An arginine projecting from a helix marked the binding site on this target, a SPOR domain-containing protein from Cyanophyceae, and the framework of the starting nanobody gathered around it. All structures and binding effects described here were computed, and none was measured.

Target sequence: MFNPPNPLPQPHQATQSPPILNRKAVRYCHIVLPDLPKPVSAILYGGKLYSYVRLYPTLASAQRATERLMVRGNTVVLTEVRKGLIVWVFESDAQPVSPANPRRPTIR

Starting nanobody: EVQLVESGGGLVQAGESLRLSCAASGSISKILGMGWYRQPPGKQREGVAAINNLNKIHYAESVKGRFAISKANAKNTVYLQMNSLRPEDTAVYYCKVTHDNIRYWGQGTQVTVSS

Co-folded model of the target and the binder:
Amino acid sequence: MFNPPNPLPQPHQATQSPPILNRKAVRYCHIVLPDLPKPVSAILYGGKLYSYVRLYPTLASAQRATERLMVRGNTVVLTEVRKGLIVWVFESDAQPVSPANPRRPTIR
Amino acid sequence: EVQLVESGGGLVQAGESLRLSCAASGSISKILGMGWYRQPPGKQREGVAAINNLNKIHYAESVKGRFAISKANAKNTVYLQMNSLRPEDTAVYYCKVTHDNIRYWGQGTQVTVSS
Repeated sequence: MFNPPNPLPQPHQATQSPPILNRKAVRYCHIVLPDLPKPVSAILYGGKLYSYVRLYPTLASAQRATERLMVRGNTVVLTEVRKGLIVWVFESDAQPVSPANPRRPTIR
Repeated sequence: EVQLVESGGGLVQAGESLRLSCAASGSISKILGMGWYRQPPGKQREGVAAINNLNKIHYAESVKGRFAISKANAKNTVYLQMNSLRPEDTAVYYCKVTHDNIRYWGQGTQVTVSS
């Protein structure tokens, strides 16, 4: 399980291998996005906000989804939870609405 | 099950206009929001314009007054009218559509503005 406390480890690489993070590496929150009327679930990681995409039950399914997202210009991180892996995408225009305090990843 | 098709990109001279289109197809029930993002060469993808299902519109500061976002709900299509184009608008432009809390991104269309 990855536990990088700093900004993303993979800017500018030809091959992509998004990090799989544990609950200690991220802080859960909600964010406002310009294209959506309601806040969405997000994580803060490495000083950046990533919005929730979907929970995948297996590593293989999460990896396929990640590849499709990255081909379309997304920066992706994953979190490991009891039911599988959650895919998150970087949102440069996000504004947080949740308290800054970290919560443990308890989506399991 | 939703597919996005962008079109309308190309090579133009500074000061010219382009209109991008992004049509969503497939099993579509409720679109919550639509938007345009761009990735300039060597930079991270950034937001350009967005419109939600309450018709609230948002623009990046660098494009206000030059770009206009609109949508045709009957066609599940979002448009970006890009006027007074500048070389710094050169980027791959992606549409994003949120349908039933699932976010879809298009494959991107290249816009190149020569001086």

With each chain numbered sequentially, that arginine was the target's Arg72. The binder's CDR2 lay along the target loop from Pro34 to Pro37, while its CDR3 reached the acidic Asp35 and Glu91.

The first variant, leucine 32 to arginine with arginine 103 to lysine, underperformed the starting design in silico. The binder's Leu32 had grazed the target loop, and its Arg103 had hydrogen-bonded to the target's Ser51 and Tyr52 backbone and paired with Glu91. No reliable pose emerged to separate the two effects.

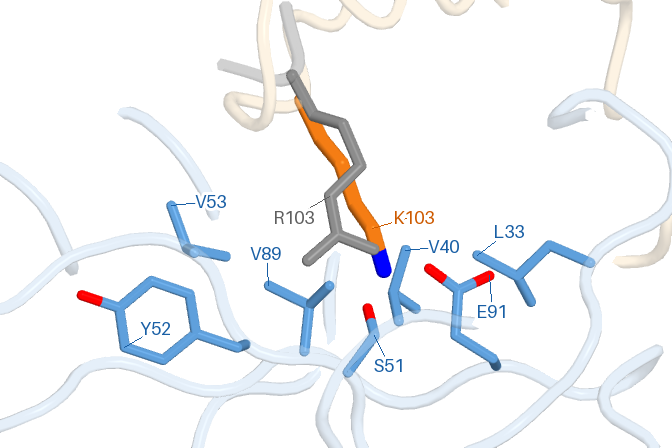
Arginine 103 to lysine, overlaid on the earlier pose near the target's Ser51 and Glu91, with the old side chain gray, the new one orange and target residues blue. Throughout, dashed lines are the polar contacts of just the one model drawn; a bond that most other predictions lack is treated as absent in the text.

Asparagine 52 to threonine, leucine 54 to glutamate and arginine 103 to lysine together gave a predicted loss. The original CDR2 residues had rested against the target's Leu36 and Pro37, but their replacements could not be placed with confidence.

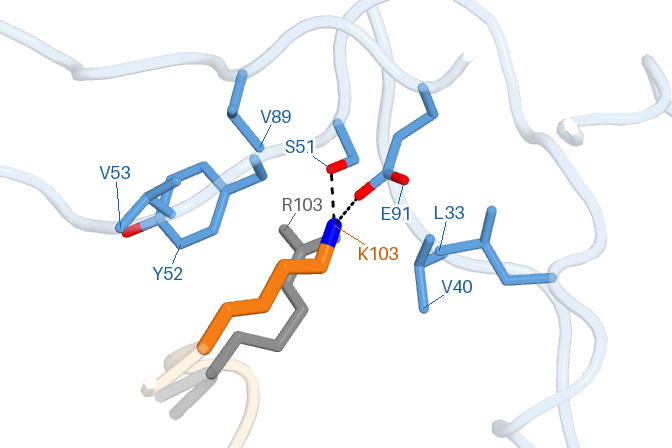
Arginine 103 to lysine beside the target's Ser51, Tyr52 and Glu91.

Asparagine 52 to threonine and leucine 54 to glutamate, now with histidine 58 to asparagine, gave a predicted gain and became the working design. The binder's Thr52 added contact with the target's Asp35, Glu54 stayed against Pro37, and Asn58 hydrogen-bonded to the backbone of Pro34, which histidine had only touched. A short amide plausibly suited that exposed carbonyl. As the pose shifted, the binder's Tyr37 gained a hydrogen bond to the target's Asp93, while its Arg45 lost those to Arg72 and Asn74.

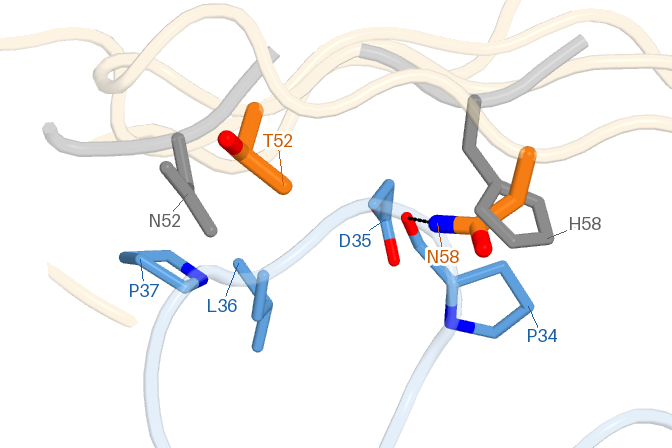
Asparagine 52 to threonine and histidine 58 to asparagine along the target's Pro34 to Pro37.

With asparagine 58 to isoleucine and arginine 103 to asparagine, predicted affinity was far lower. The pose was uncertain, but isoleucine's side chain could not hydrogen-bond to the target's Pro34, and asparagine had no charge to offer Glu91.

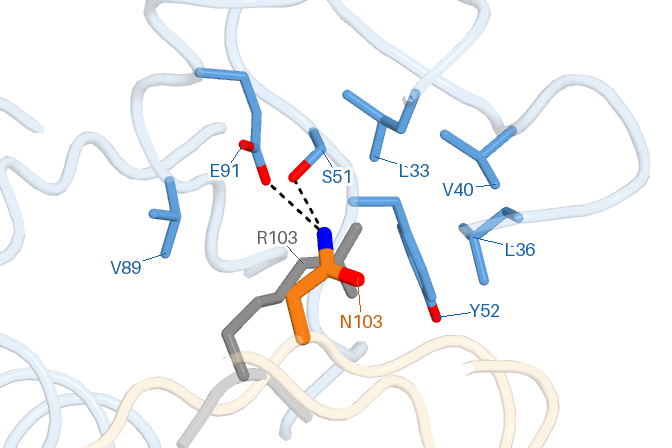
Arginine 103 to asparagine near the target's Ser51 and Glu91.

Lysine 96 to serine with arginine 103 to isoleucine also produced a large predicted loss. The binder's Lys96 had formed salt bridges with the target's Asp35 and Glu91, and its Arg103 with Glu91. Stripping both positive charges from this acidic patch probably explained the lack of a dependable pose.

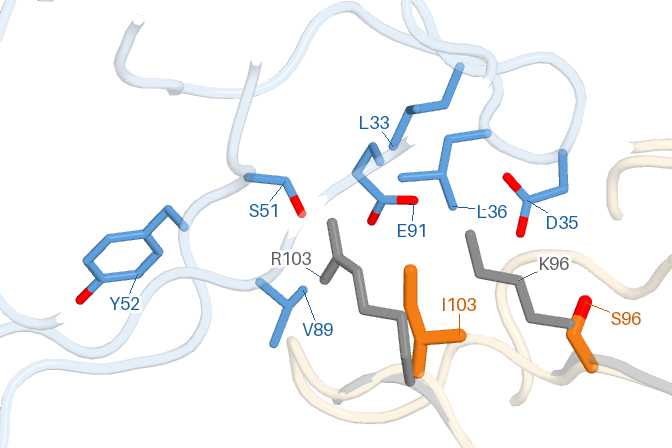
Lysine 96 to serine and arginine 103 to isoleucine, overlaid on the earlier pose by the target's Asp35 and Glu91.

Isoleucine 28 to threonine, aspartate 100 to glycine and arginine 103 to lysine outperformed the working design in silico and were carried forward. Binder position 28 made no lasting contact, and position 100 gave up only a faint one with the target's Arg54. Lys103 lost the Ser51 hydrogen bond but kept the Glu91 salt bridge, lay against Val89 and bonded through its backbone to Asn74. The shifted pose also brought the binder's Ile102 onto the target's Leu69. Lysine 103 had appeared in both early losses, so its value may have depended on the accompanying mutations.

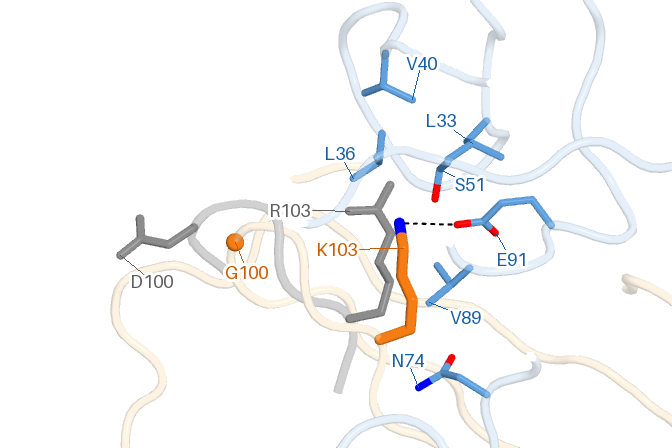
Arginine 103 to lysine and aspartate 100 to glycine, with the target's Asn74, Val89 and Glu91.

Leucine 32 to lysine, glycine 33 to asparagine and tyrosine 104 to asparagine were predicted to be very harmful together. The binder's Leu32 had met the target's Leu36, Gly33 had skimmed the same loop, and Tyr104 had lain against Arg72. The model left the complex unresolved, perhaps because polar groups had replaced useful nonpolar surface.

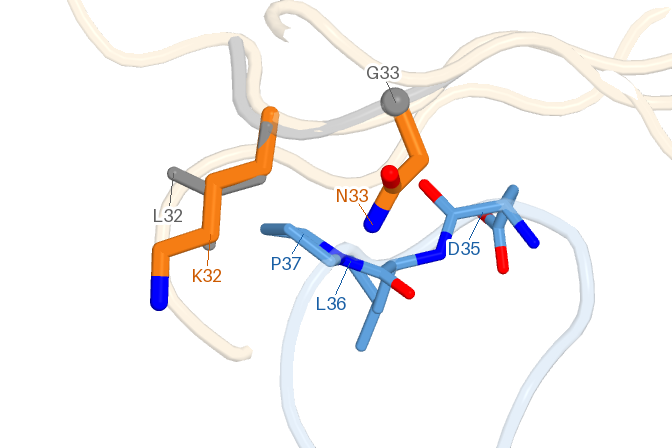
Leucine 32 to lysine and glycine 33 to asparagine, overlaid on the earlier pose near the target's Asp35, Leu36 and Pro37.

Predicted affinity was lower with asparagine 55 to glycine, asparagine 58 to histidine and glycine 100 to aspartate. Binder position 55 stayed clear of the target, and Asp100 again only brushed the target's Arg54. His58 still touched Pro34 but lacked the backbone hydrogen bond, which supported the case for asparagine without isolating it.

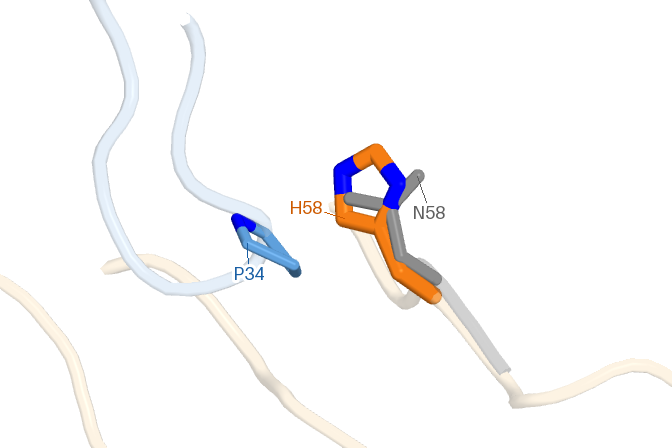
Asparagine 58 to histidine at the target's Pro34.

Lysine 30 to glycine with isoleucine 102 to methionine brought a predicted gain, and the working design took both. Binder position 30 had no stable contact before or after, and Met102 met the target's Leu69 as isoleucine had. Flexible methionine may have fitted that helix better, but the contacts did not explain the gain, and the binder's Lys96 even lost its salt bridge to the target's Asp35.

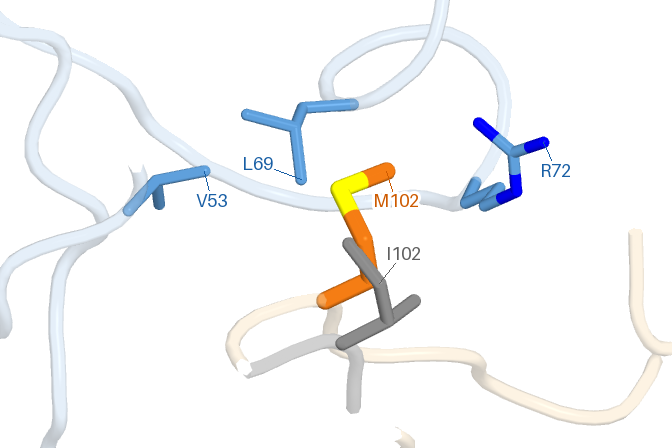
Isoleucine 102 to methionine among the target's Val53, Leu69 and Arg72.

Threonine 52 to tryptophan with asparagine 58 to methionine underperformed badly in silico. The binder adopted a different pose, in which Trp52 had left the target's Asp35 to Pro37 and only grazed the target's Tyr52. Met58 traded the Pro34 hydrogen bond for contact with Pro37, Lys38 and Val40. The larger side chains probably could not fit the original arrangement.

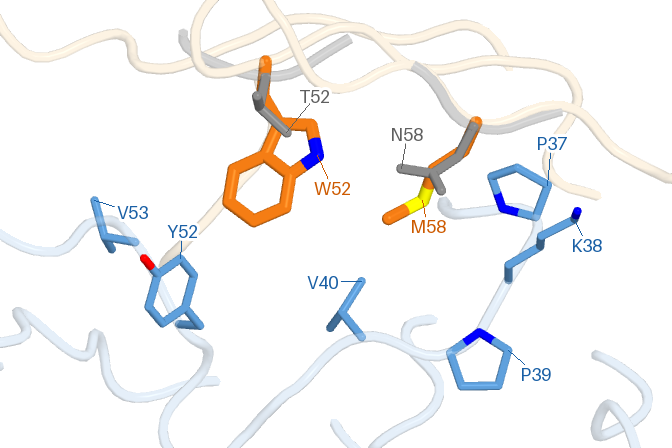
Threonine 52 to tryptophan and asparagine 58 to methionine, with the old binder overlaid on the new pose near the target's Pro37, Val40 and Tyr52.

A large predicted loss followed threonine 52 to valine with tyrosine 104 to arginine, and no trustworthy pose was found. Valine kept threonine's shape without its hydroxyl, whereas the new arginine put a positive charge where the ring had met the target's Arg72. Repulsion was a plausible cause, though untested alone.

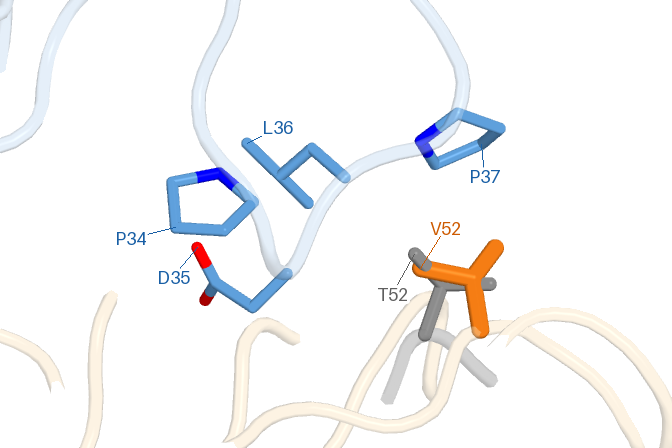
Threonine 52 to valine beside the target's Pro34 to Pro37.

Glycine 33 to histidine, alanine 50 to tryptophan and lysine 103 to serine left predicted affinity much lower. The binder's Ala50 had sat against the target's Pro34 and Asp35, with Gly33 close by, so bulk may have crowded that loop. Serine could not replace the salt bridge to the target's Glu91, and the pose was undetermined.

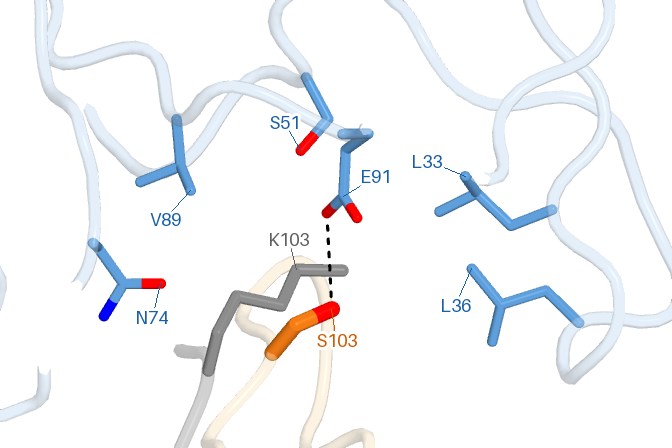
Lysine 103 to serine near the target's Asn74, Val89 and Glu91.

The combination of asparagine 53 to glycine, threonine 98 to isoleucine and tyrosine 104 to histidine was predicted to be strongly harmful. The binder's Asn53 had hardly reached the target's Pro37, but its Thr98 had hydrogen-bonded to Asp35 while touching Leu36. Isoleucine lacked that hydroxyl, and histidine offered Arg72 a smaller ring. No credible pose showed which mattered.

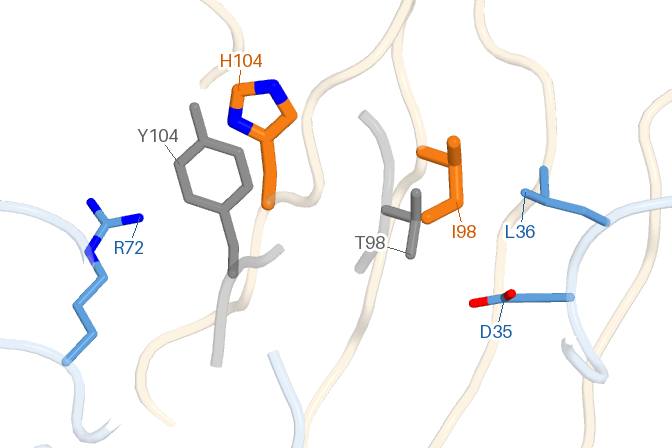
Threonine 98 to isoleucine and tyrosine 104 to histidine, with the target's Asp35, Leu36 and Arg72.

Asparagine 101 to tyrosine with tyrosine 104 to glutamine fell far below the working design in silico. The binder's Tyr101 exchanged contact with the target's Tyr52 and a hydrogen bond to the Val53 backbone for a bond to Arg54. Gln104 hydrogen-bonded to the target's Arg72, and Lys96 regained its bridge to Asp35. These new links apparently did not make up for the lost backbone bond or the ring at 104.

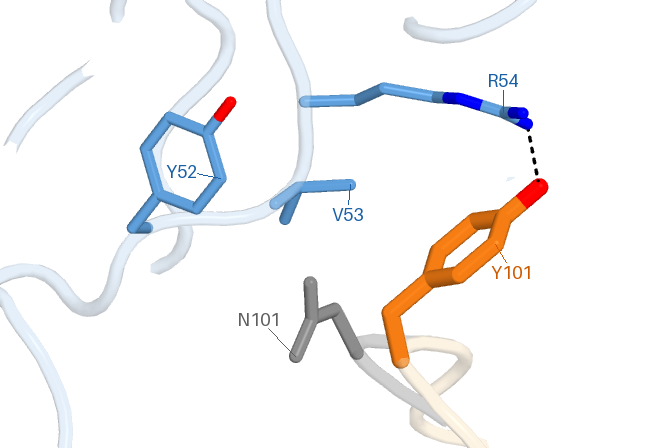
Asparagine 101 to tyrosine beside the target's Tyr52, Val53 and Arg54.

Leucine 32 to isoleucine, isoleucine 51 to asparagine and glutamate 54 to lysine gave a predicted loss. The pose moved, yet these positions kept their respective target neighbors, Leu36, Asp35 and Pro37, so the contacts offered no explanation.

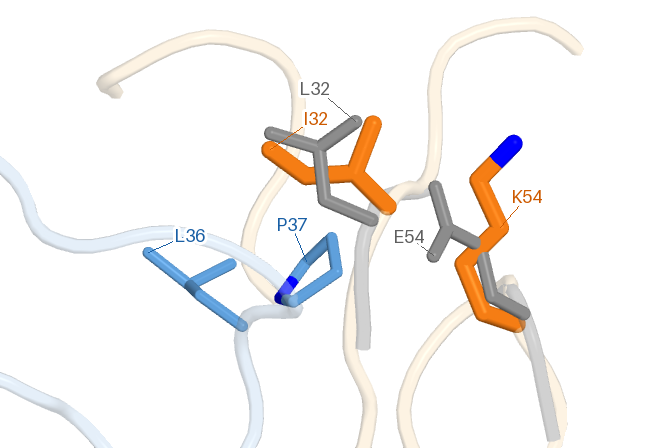
Leucine 32 to isoleucine and glutamate 54 to lysine against the target's Leu36 and Pro37.

For leucine 32 to valine, threonine 98 to leucine and asparagine 101 to leucine, predicted affinity dropped sharply. Although the pose was unreliable, valine had less reach toward the target's Leu36, and neither leucine had a polar side chain to offer Asp35 or the Val53 backbone.

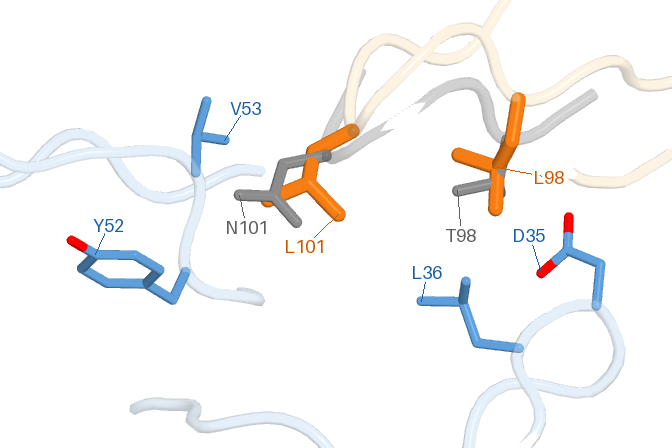
Threonine 98 to leucine and asparagine 101 to leucine near the target's Asp35, Leu36, Tyr52 and Val53.

The best design carried Thr28, Gly30, Thr52, Glu54, Asn58, Gly100, Met102 and Lys103. It far outperformed the start in silico and had a confidently modelled interface.

Final nanobody: EVQLVESGGGLVQAGESLRLSCAASGSTSGILGMGWYRQPPGKQREGVAAITNENKINYAESVKGRFAISKANAKNTVYLQMNSLRPEDTAVYYCKVTHGNMKYWGQGTQVTVSS

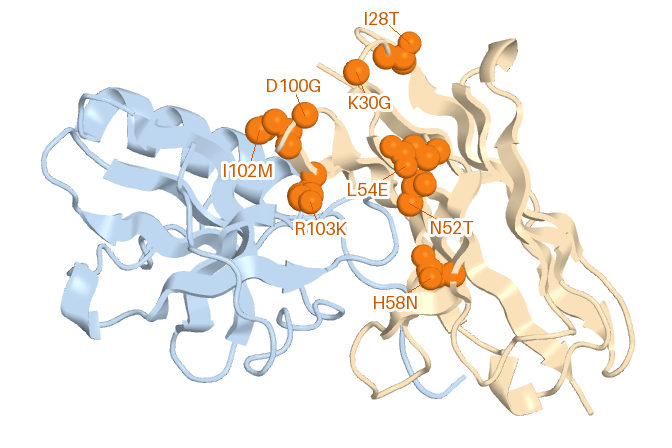
The final complex, with the target pale blue, the binder pale orange and side chains that differ from the start as orange spheres.

The predictions favored positive charge at binder positions 96 and 103, facing the target's Glu91. They also favored compact polar side chains: Thr52 along the target loop, Asn58 at the Pro34 backbone, Thr98 at Asp35 and Asn101 at the Val53 backbone. Around these, the binder's Leu32 met the target's Leu36, Met102 met Leu69, Tyr104 lay against Arg72, and the framework's Tyr37 and Trp105 hydrogen-bonded to Asp93 and Asn74. Because mutations always came in groups, each preference remained an inference. On that evidence, the changes to avoid were bulk at binder positions 33, 50 and 52, hydrophobic replacements at 58, 98 and 101, loss of charge at 96 or 103, and substitution of Leu32 or Tyr104.